Scientist: The target is the protein component of ribonuclease P from a Hydrogenedentes bacterium: MPGIFGFPKKYRLRKKKEFDYVFKNGKRISGRGLVCYWLEDESMGYKLGIVVPRKVGCAVVRNRIKRYIREYYRLHRPFFKKVGALIVVARPQVGEWTHREIDAELDSLLKQEGILDG

The starting binder is a nanobody, numbered sequentially along its chain rather than by an antibody scheme: EVQLLESGGGLVQPGGSLRLSCAASGRTSSLYLMGWFRQAPGKGREFVATIDLDLDMTYYGDSVKGRFTISRDNSKNTAYLQMNSLRAEDTAVYYCAAIGSSVTTVSDVRGYNYWGQGTQVTVSS

Folding the sequences together gives this model.
């Protein structure tokens, strides 16, 4: 599980209060299979939350999707143009998606919002 | 071209319960969020609760968390607000609100582009 050990604890949204805050105050950016909530906030710093509901698939599938999202964030966070918290929520159809499909949609959504250069 | 119609308001004693309904009609397939805001006399509209129609996720204002529950029917055309343990400060006109097409913040009244006419909820002994 290299992705889990390679993803620093300081970039993780962990508390329900933090998730609630970002869900309520962040900007909802909807894609075909992923929905992102983005809250620009320098005091919070770079944070990632991931929600992969049970409807997406079994535990193996859900953990694989989470791993893909974490790997994307780790590789692209240094190039973010804005500082803030990101929550990525997977719709059920994402259980059938490849790593490349997840990468492509995150790329599209984050560029649309100006978090990455398009 | 989405219309929202609230129902279920009324007079109730403190500690009582009410259930509000909001029926959506028109181009409802474009809706992403449905919820309620409330407005007491002389005040702005306060966020109460919203349900995400894509994700079945719910969001609550701090003053109602734990007492109110938002839900929806399987068709996604109707949202419900179950209001329990009602208090005098819950007295307000409750407006159903929805978002269909824009990127927005769930709790921000300015992001909701469809609104109902409102239903009065009065909590009084």
């Amino acid at each position: 599980m290299p992705g889990i050990f390679g993803f620093p604890k300081k970039y993780r949204l962990r508390k329900k209060k933090e998730f609630d805050y970002v869900f309520k105050n962040g900007k909802r950016i909807s894609g075909r299979g992923l929905v992102c909530y983005w809250l620009e906030d320098e005091s919070m710093g770079y944070k990632l939350g991931i929600v992969v509901p049970r409807k997406v698939g079994c535990a193996v599938v859900r953990n694989r999707i989470k791993r893909y999202i974490r790997e994307y964030y780790r590789l692209h966070r240094p190039f973010f143009k804005k500082v803030g918290a990101l929550i990525v929520v997977a719709r059920p159809q994402v259980g059938e998606w490849t790593h490349r499909e997840i990468d492509a949609e995150l790329d599209s959504l984050l560029k649309q919002e100006g978090i990455l250069d398009g | 071209e989405v219309q929202l119609l609230e129902s279920g308001g009324g007079l109730v004693q403190p500690g009582g319960s009410l259930r509000l309904s909001c029926a959506a009609s028109g181009r409802t397939s474009s809706l992403y969020l449905m919820g309620w805001f409330r407005q007491a006399p002389g005040k702005g509209r306060e966020f109460v609760a919203t349900i995400d129609l894509d994700l079945d996720m719910t969001y609550y204002g701090d003053s109602v968390k734990g007492r109110f529950t938002i839900s929806r029917d399987n068709s996604k055309n109707t949202a419900y607000l179950q209001m329990n343990s009602l208090r005098a400060e819950d007295t307000a006109v409750y407006y159903c609100a929805a978002i269909g097409s824009s990127v927005t913040t769930v709790s921000d009244v300015r992001g909701y582009n469809y609104w109902g006419q409102g239903t009065q909820v009065t909590v009084s002994s």

What does the site look like?

Colleague: On the target, helical Asp20, Phe23, Lys24 and Asn25 lead through Gly26 into a strand running from Lys27 to Ser30. Nearby are strand residues Val35, Tyr37 and Val89, loop residue Arg91, and helical Gln112 and Glu113. All the structures and effects here are computed, with no binding measurements behind them.

Scientist: How does the starting design, our first reference, sit there?

Colleague: In the binder's CDR2, Asp52 and Asp54 pair with the target's arginines, while Leu55, Met57 and Tyr59 cover its hydrophobic residues. CDR3 follows the target from Lys24 to Arg28, and CDR1 meets Arg28. In the framework, Asp62 and Lys65 form salt bridges with the target's Lys24 and Asp20, respectively.

Scientist: What happens with D52Y/T105S?

Colleague: That mutant ranks far worse. In the reference, Asp52 forms a salt bridge with the target's Arg28 and a hydrogen bond with Tyr37, while Thr105 in CDR3 rests against Asn25. The mutant has no reliable placement. Replacing the charge with a bulky ring is a plausible cause, but this pair cannot separate the two changes.

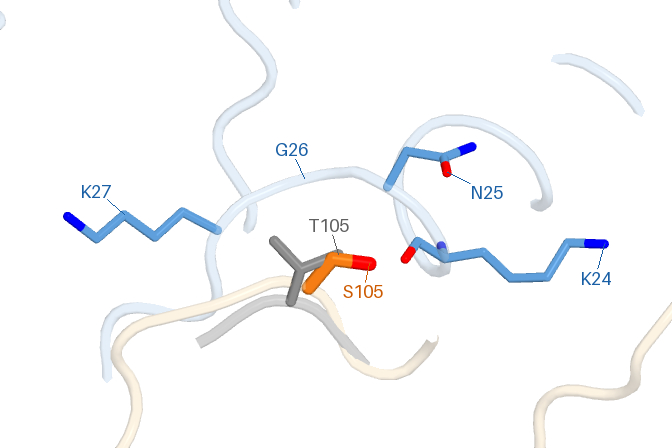
T105S, laid onto the earlier design's pose near target Lys24 to Lys27, with the old side chain gray, the new one orange and target residues blue. Only one of the repeated predictions is pictured each time, with dashes for its possible hydrogen bonds; the discussion ignores those that don't recur across predictions.

Scientist: And Y59L, in CDR2?

Colleague: It is predicted to bind more weakly. Tyr59 lies against the target's Phe23 and hydrogen-bonds to Tyr37. Leucine keeps the Phe23 contact but has no hydroxyl for that bond. The binder's Met57 now reaches Tyr37, apparently without making up the loss.

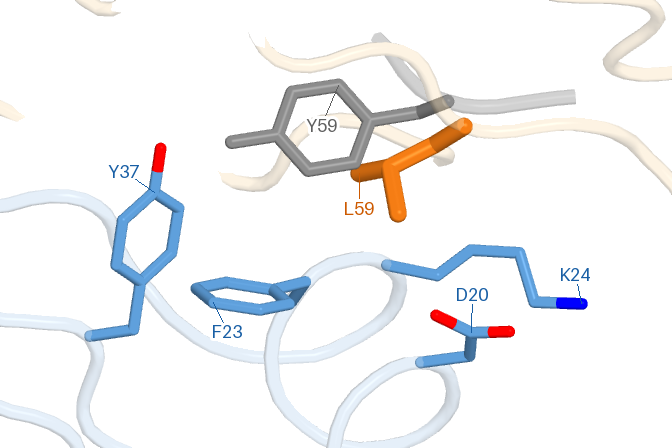
Y59L with target Asp20, Phe23, Lys24 and Tyr37.

Scientist: What about V103L, in CDR3?

Colleague: By the score, it is inferior. Valine sits against the target's Lys27, whereas the longer leucine meets Ile29 instead. A hydrophobic partner sounds attractive, but the compact valine seems to fit better beside the lysine, whose long stem also offers a nonpolar surface.

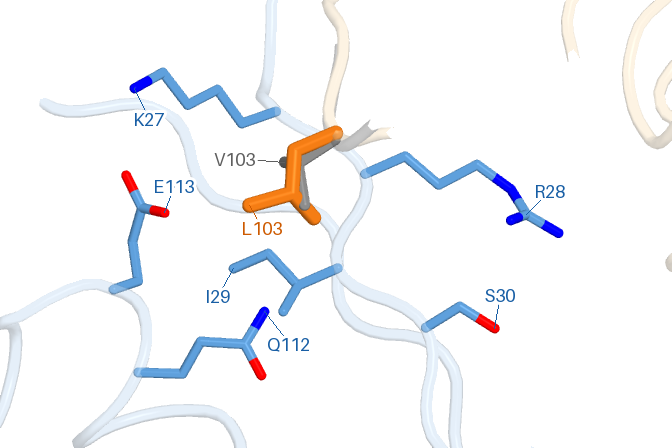
V103L with target Lys27 to Ser30, Gln112 and Glu113.

Scientist: How does D52W fare?

Colleague: The model makes it far less likely to bind. Tryptophan cannot reproduce the aspartate's salt bridge to the target's Arg28, it adds considerable bulk where Tyr37 was hydrogen-bonded, and no dependable complex emerges. Together with the tyrosine mutant, this suggests that a small acid suits position 52.

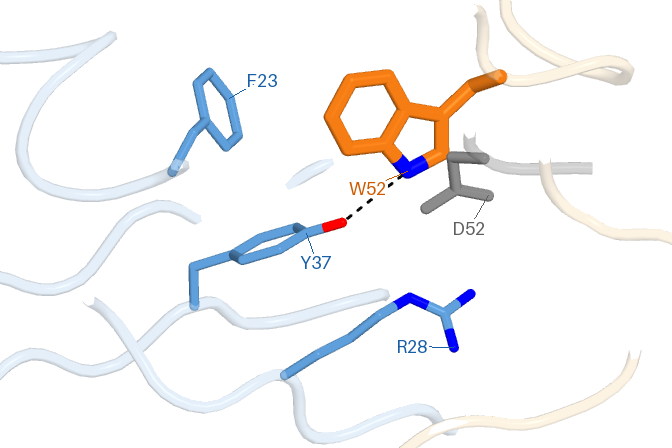
D52W with target Phe23, Arg28 and Tyr37.

Scientist: What does T105I do?

Colleague: It is predicted to bind more tightly, and becomes the reference. Isoleucine keeps threonine's contact with the target's Asn25 and extends to Lys27. The binder's Ser102 also gains a backbone-to-backbone hydrogen bond with Ser30. Isoleucine branches at the beta carbon, as threonine does, so it may preserve the loop's shape while adding nonpolar surface.

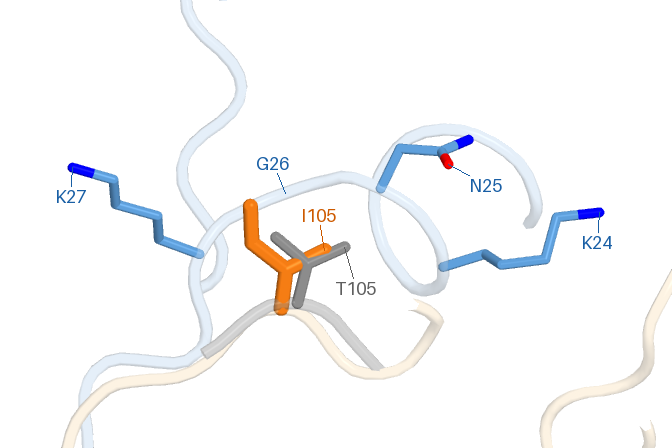
T105I with target Lys24, Asn25, Gly26 and Lys27.

Scientist: And its neighbour, with V106H?

Colleague: This one ranks much worse. Valine only grazes the target's Phe23, Lys24, Gly26, Arg28 and Tyr37, yet with histidine the model cannot settle on a binding position. I infer that those light contacts outline a confined space, poorly suited to a larger, polar ring.

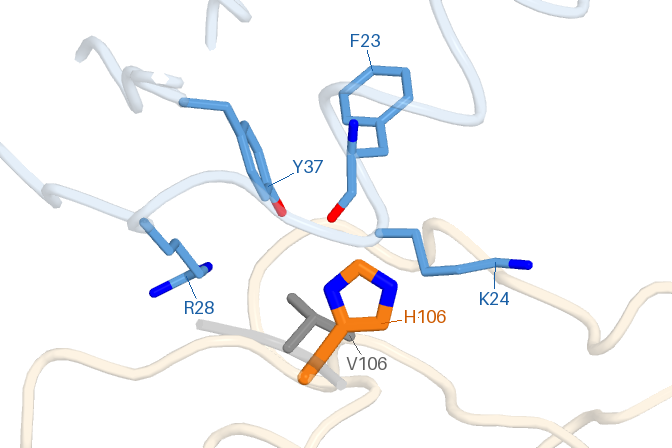
V106H with target Phe23, Lys24, Arg28 and Tyr37.

Scientist: How about I105L?

Colleague: Predicted binding is far weaker. Isoleucine lies along the target's Asn25 and Lys27, while the leucine mutant has no trustworthy pose to inspect. The two residues are isomers, so hydrophobicity alone is no explanation. Branching next to the backbone, which threonine and isoleucine share, may be what matters.

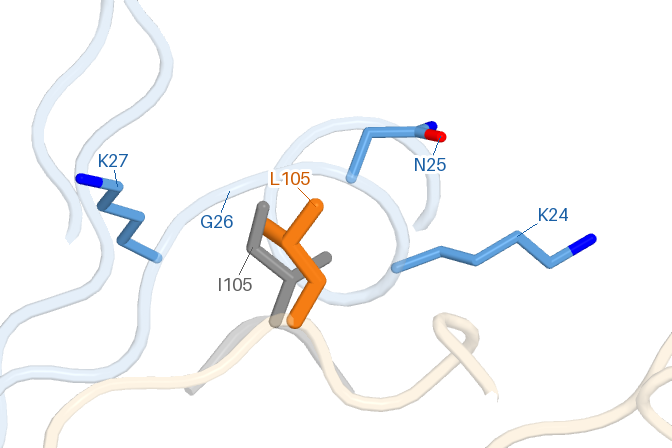
I105L with target Lys24, Asn25, Gly26 and Lys27.

Scientist: Moving to CDR1, what about L33Y?

Colleague: The mutant is greatly inferior by the score. Leu33 leans on the target's Arg28, and with tyrosine the placement becomes uncertain. Aromatic rings can stack well with arginine, but this one may be too large for a spot where the binder's Asp52 also needs access.

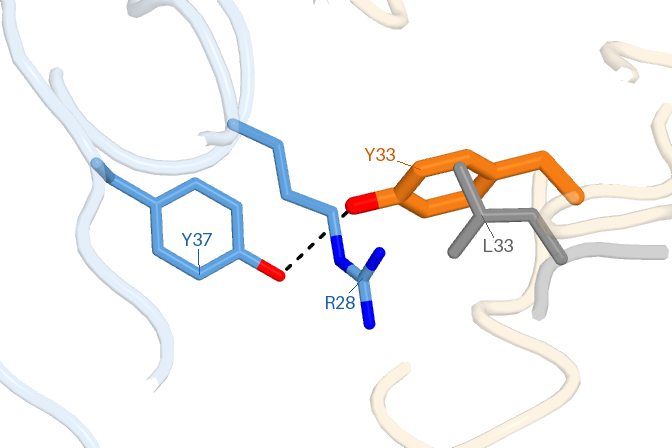
L33Y with target Arg28 and Tyr37.

Scientist: What is the result for V106A?

Colleague: It is less likely to bind, by the model. Alanine still brushes the target's Phe23 and Lys24, but falls short of Gly26, Arg28 and Tyr37, although the binder's Ile105 picks up Gly26. With histidine in mind, valine looks about the size needed to fill this space.

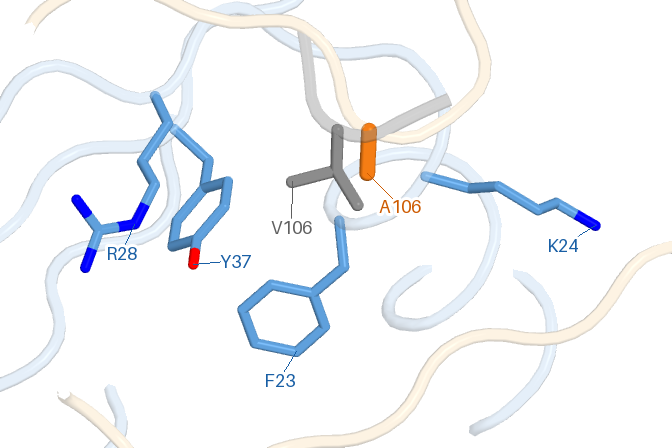
V106A with target Phe23, Lys24, Arg28 and Tyr37.

Scientist: And Y32L, in CDR1?

Colleague: It ranks better and takes over as the reference, alongside the earlier T105I. Tyrosine presses against the target's Arg28, whereas leucine makes only glancing contact. The contacts do not explain the gain, though a smaller residue might ease crowding around the arginine.

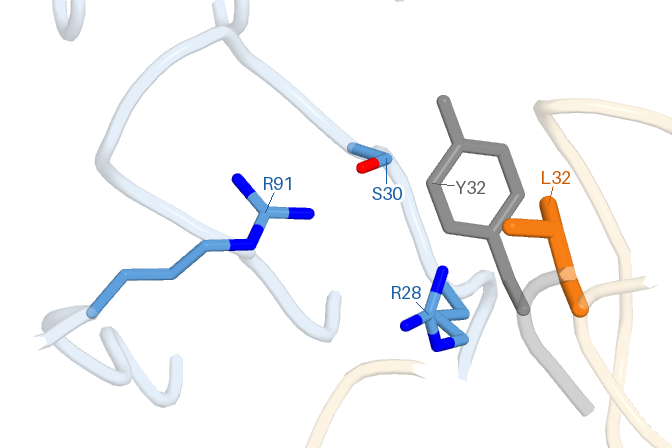
Y32L with target Arg28, Ser30 and Arg91.

Scientist: What comes of L33Y/L55M?

Colleague: The pair is predicted to bind much more weakly. In this reference, Leu33 just skims the target's Arg28, and Leu55 covers Val35, Tyr37 and Val89. The mutant cannot be placed with confidence. Since L33Y alone already caused a large drop, we learn little about methionine at position 55.

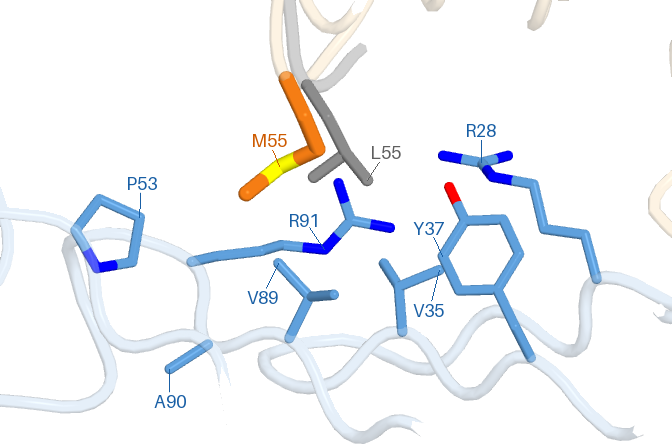
L55M with target residues including Val35, Tyr37, Val89 and Arg91.

Scientist: How does G100S/S102K, in CDR3, compare?

Colleague: It is superior by the score, so both changes enter the reference. Position 100 has no consistent target contact as either glycine or serine. Lys102 retains the backbone hydrogen bond to the target's Ser30 and also rests against that residue, while the binder's Leu33 firms up against Arg28. Added contact or a less flexible loop could be responsible, and neither change can take the credit alone.

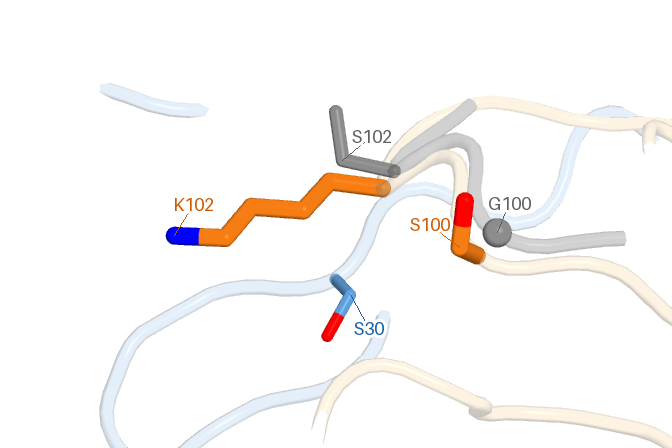
G100S/S102K with target Ser30.

Scientist: And L55E/V103Q?

Colleague: By the model, it is much less likely to bind. Glu55 gives up leucine's contacts with the target's Val35 and Val89 for a salt bridge with Arg91, while the binder's Asp54 loses its own bridge to that arginine. Gln103 keeps Lys27 but drops Glu113, which valine touches in this reference, and the binder's Val106 loses Lys24. The new bridge seems merely to replace an old one at the cost of hydrophobic cover, though either change may contribute to the drop.

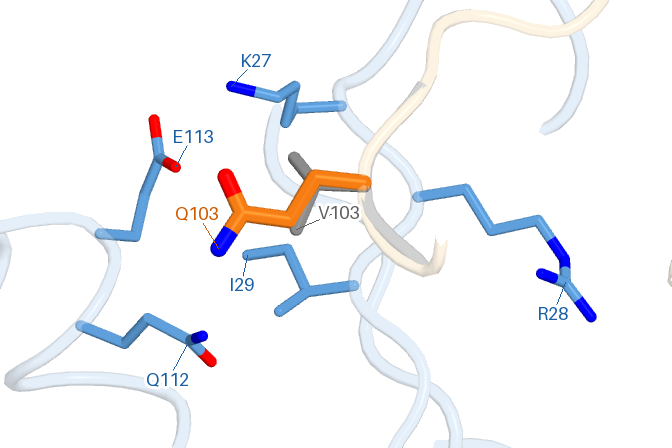
V103Q with target Lys27, Arg28, Ile29, Gln112 and Glu113.

Scientist: What about T104A?

Colleague: It ranks about the same, and the reference keeps threonine. Either residue hydrogen-bonds through its backbone to the backbone of the target's Arg28. That bond needs no particular side chain, which probably explains the tolerance.

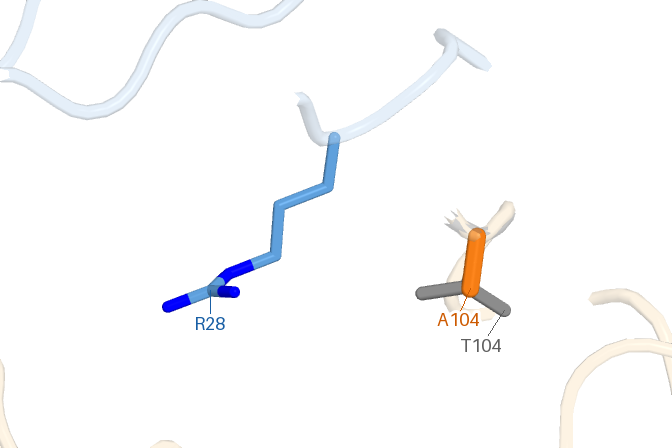
T104A with target Arg28.

Scientist: How does V103H turn out?

Colleague: The prediction is for weaker binding. Histidine leaves valine's target partners, Lys27 and Glu113, to touch Ile29 and hydrogen-bond with Gln112. The binder's Ile105 gains Lys27, but Lys102 loses its backbone bond to Ser30, and Leu33 and Asp54 lose close packing with Arg28 and Arg91, respectively. The ring appears to unsettle more than its hydrogen bond repays.

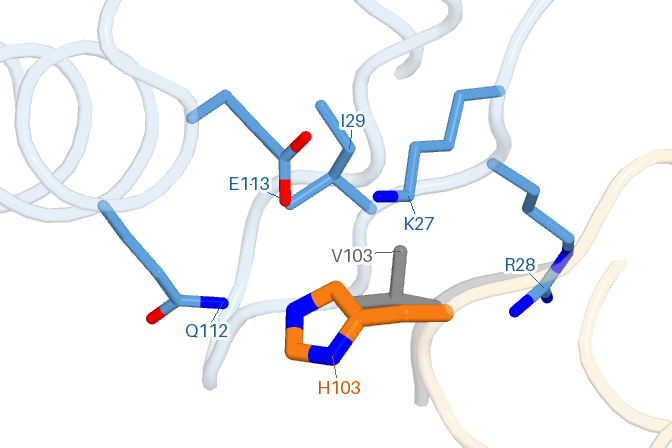
V103H with target Lys27, Arg28, Ile29, Gln112 and Glu113.

Scientist: And L33Y alone, on the present reference?

Colleague: It ranks far worse here too, this time with a pose to examine. Tyrosine keeps leucine's contact with the target's Arg28 and adds hydrogen bonds to Arg28 and Tyr37. Elsewhere, the binder's Asp54 no longer lies snugly against Arg91, Tyr59 loses Lys24, and Lys102 loses its backbone bond to Ser30. Accommodating the ring probably shifts the binder, so local gains come with losses across the interface.

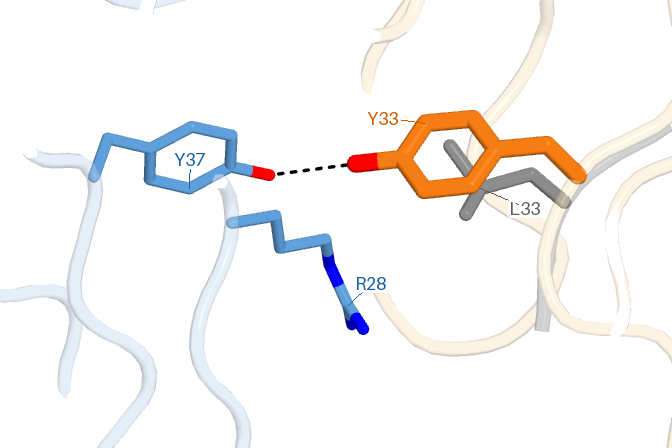
L33Y with target Arg28 and Tyr37.

Scientist: What happens with V103T?

Colleague: It is inferior by the score. Threonine resembles valine in shape and stays against the target's Lys27, but trades the Glu113 contact for a hydrogen bond to Gln112. The binder's Ile105 gains Lys27 as well. Taken with the other substitutions here, this suggests that position 103 prefers a side chain both compact and nonpolar.

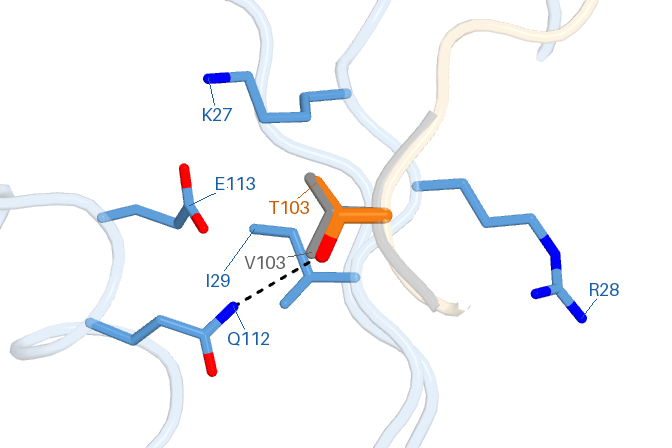
V103T with target Lys27, Arg28, Ile29, Gln112 and Glu113.

Scientist: Which design comes out best overall?

Colleague: The one carrying Y32L/G100S/S102K/T105I, which ranks far better than the start and has a confidently predicted interface: EVQLLESGGGLVQPGGSLRLSCAASGRTSSLLLMGWFRQAPGKGREFVATIDLDLDMTYYGDSVKGRFTISRDNSKNTAYLQMNSLRAEDTAVYYCAAISSKVTIVSDVRGYNYWGQGTQVTVSS

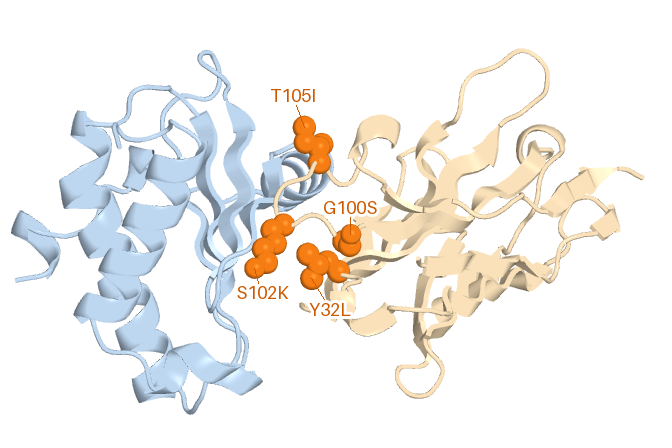
The whole final complex, with the target pale blue, the binder pale orange and side chains that differ from the start as orange spheres.

Scientist: So what does this target want from a binder?

Colleague: In CDR2, the predictions favor aspartates at 52 and 54, facing the target's Arg28 and Arg91. They favor leucine at 55 over Val35 and Val89, with Met57 and Tyr59 against Phe23 and the tyrosine hydrogen-bonded to Tyr37. The framework's Asp62 and Lys65 supply complementary charges for Lys24 and Asp20, although, like Asp54 and Met57, they are never varied here.

In CDR3, the modelled interface rests on backbone hydrogen bonds from binder positions 102, 104 and 107 to the target's Ser30, Arg28 and Lys24. The side chain at 104 can be threonine or alanine, but its neighbours are more selective: the predictions favor beta-branched, nonpolar residues, with valine at 103 and 106 and isoleucine at 105. They also favor Ser100 and Lys102 as a pair, and leucine at 32 and 33 in CDR1.

Scientist: And what should a designer avoid?

Colleague: The predictions disfavor bulky rings at 33, 52, 103 and 106, leucine in place of a beta-branched residue at 103 or 105, and shrinking 106 to alanine. They also caution against trusting a new hydrogen bond or salt bridge without checking what it displaces, since on this surface such gains repeatedly come with lost contacts and a worse rank.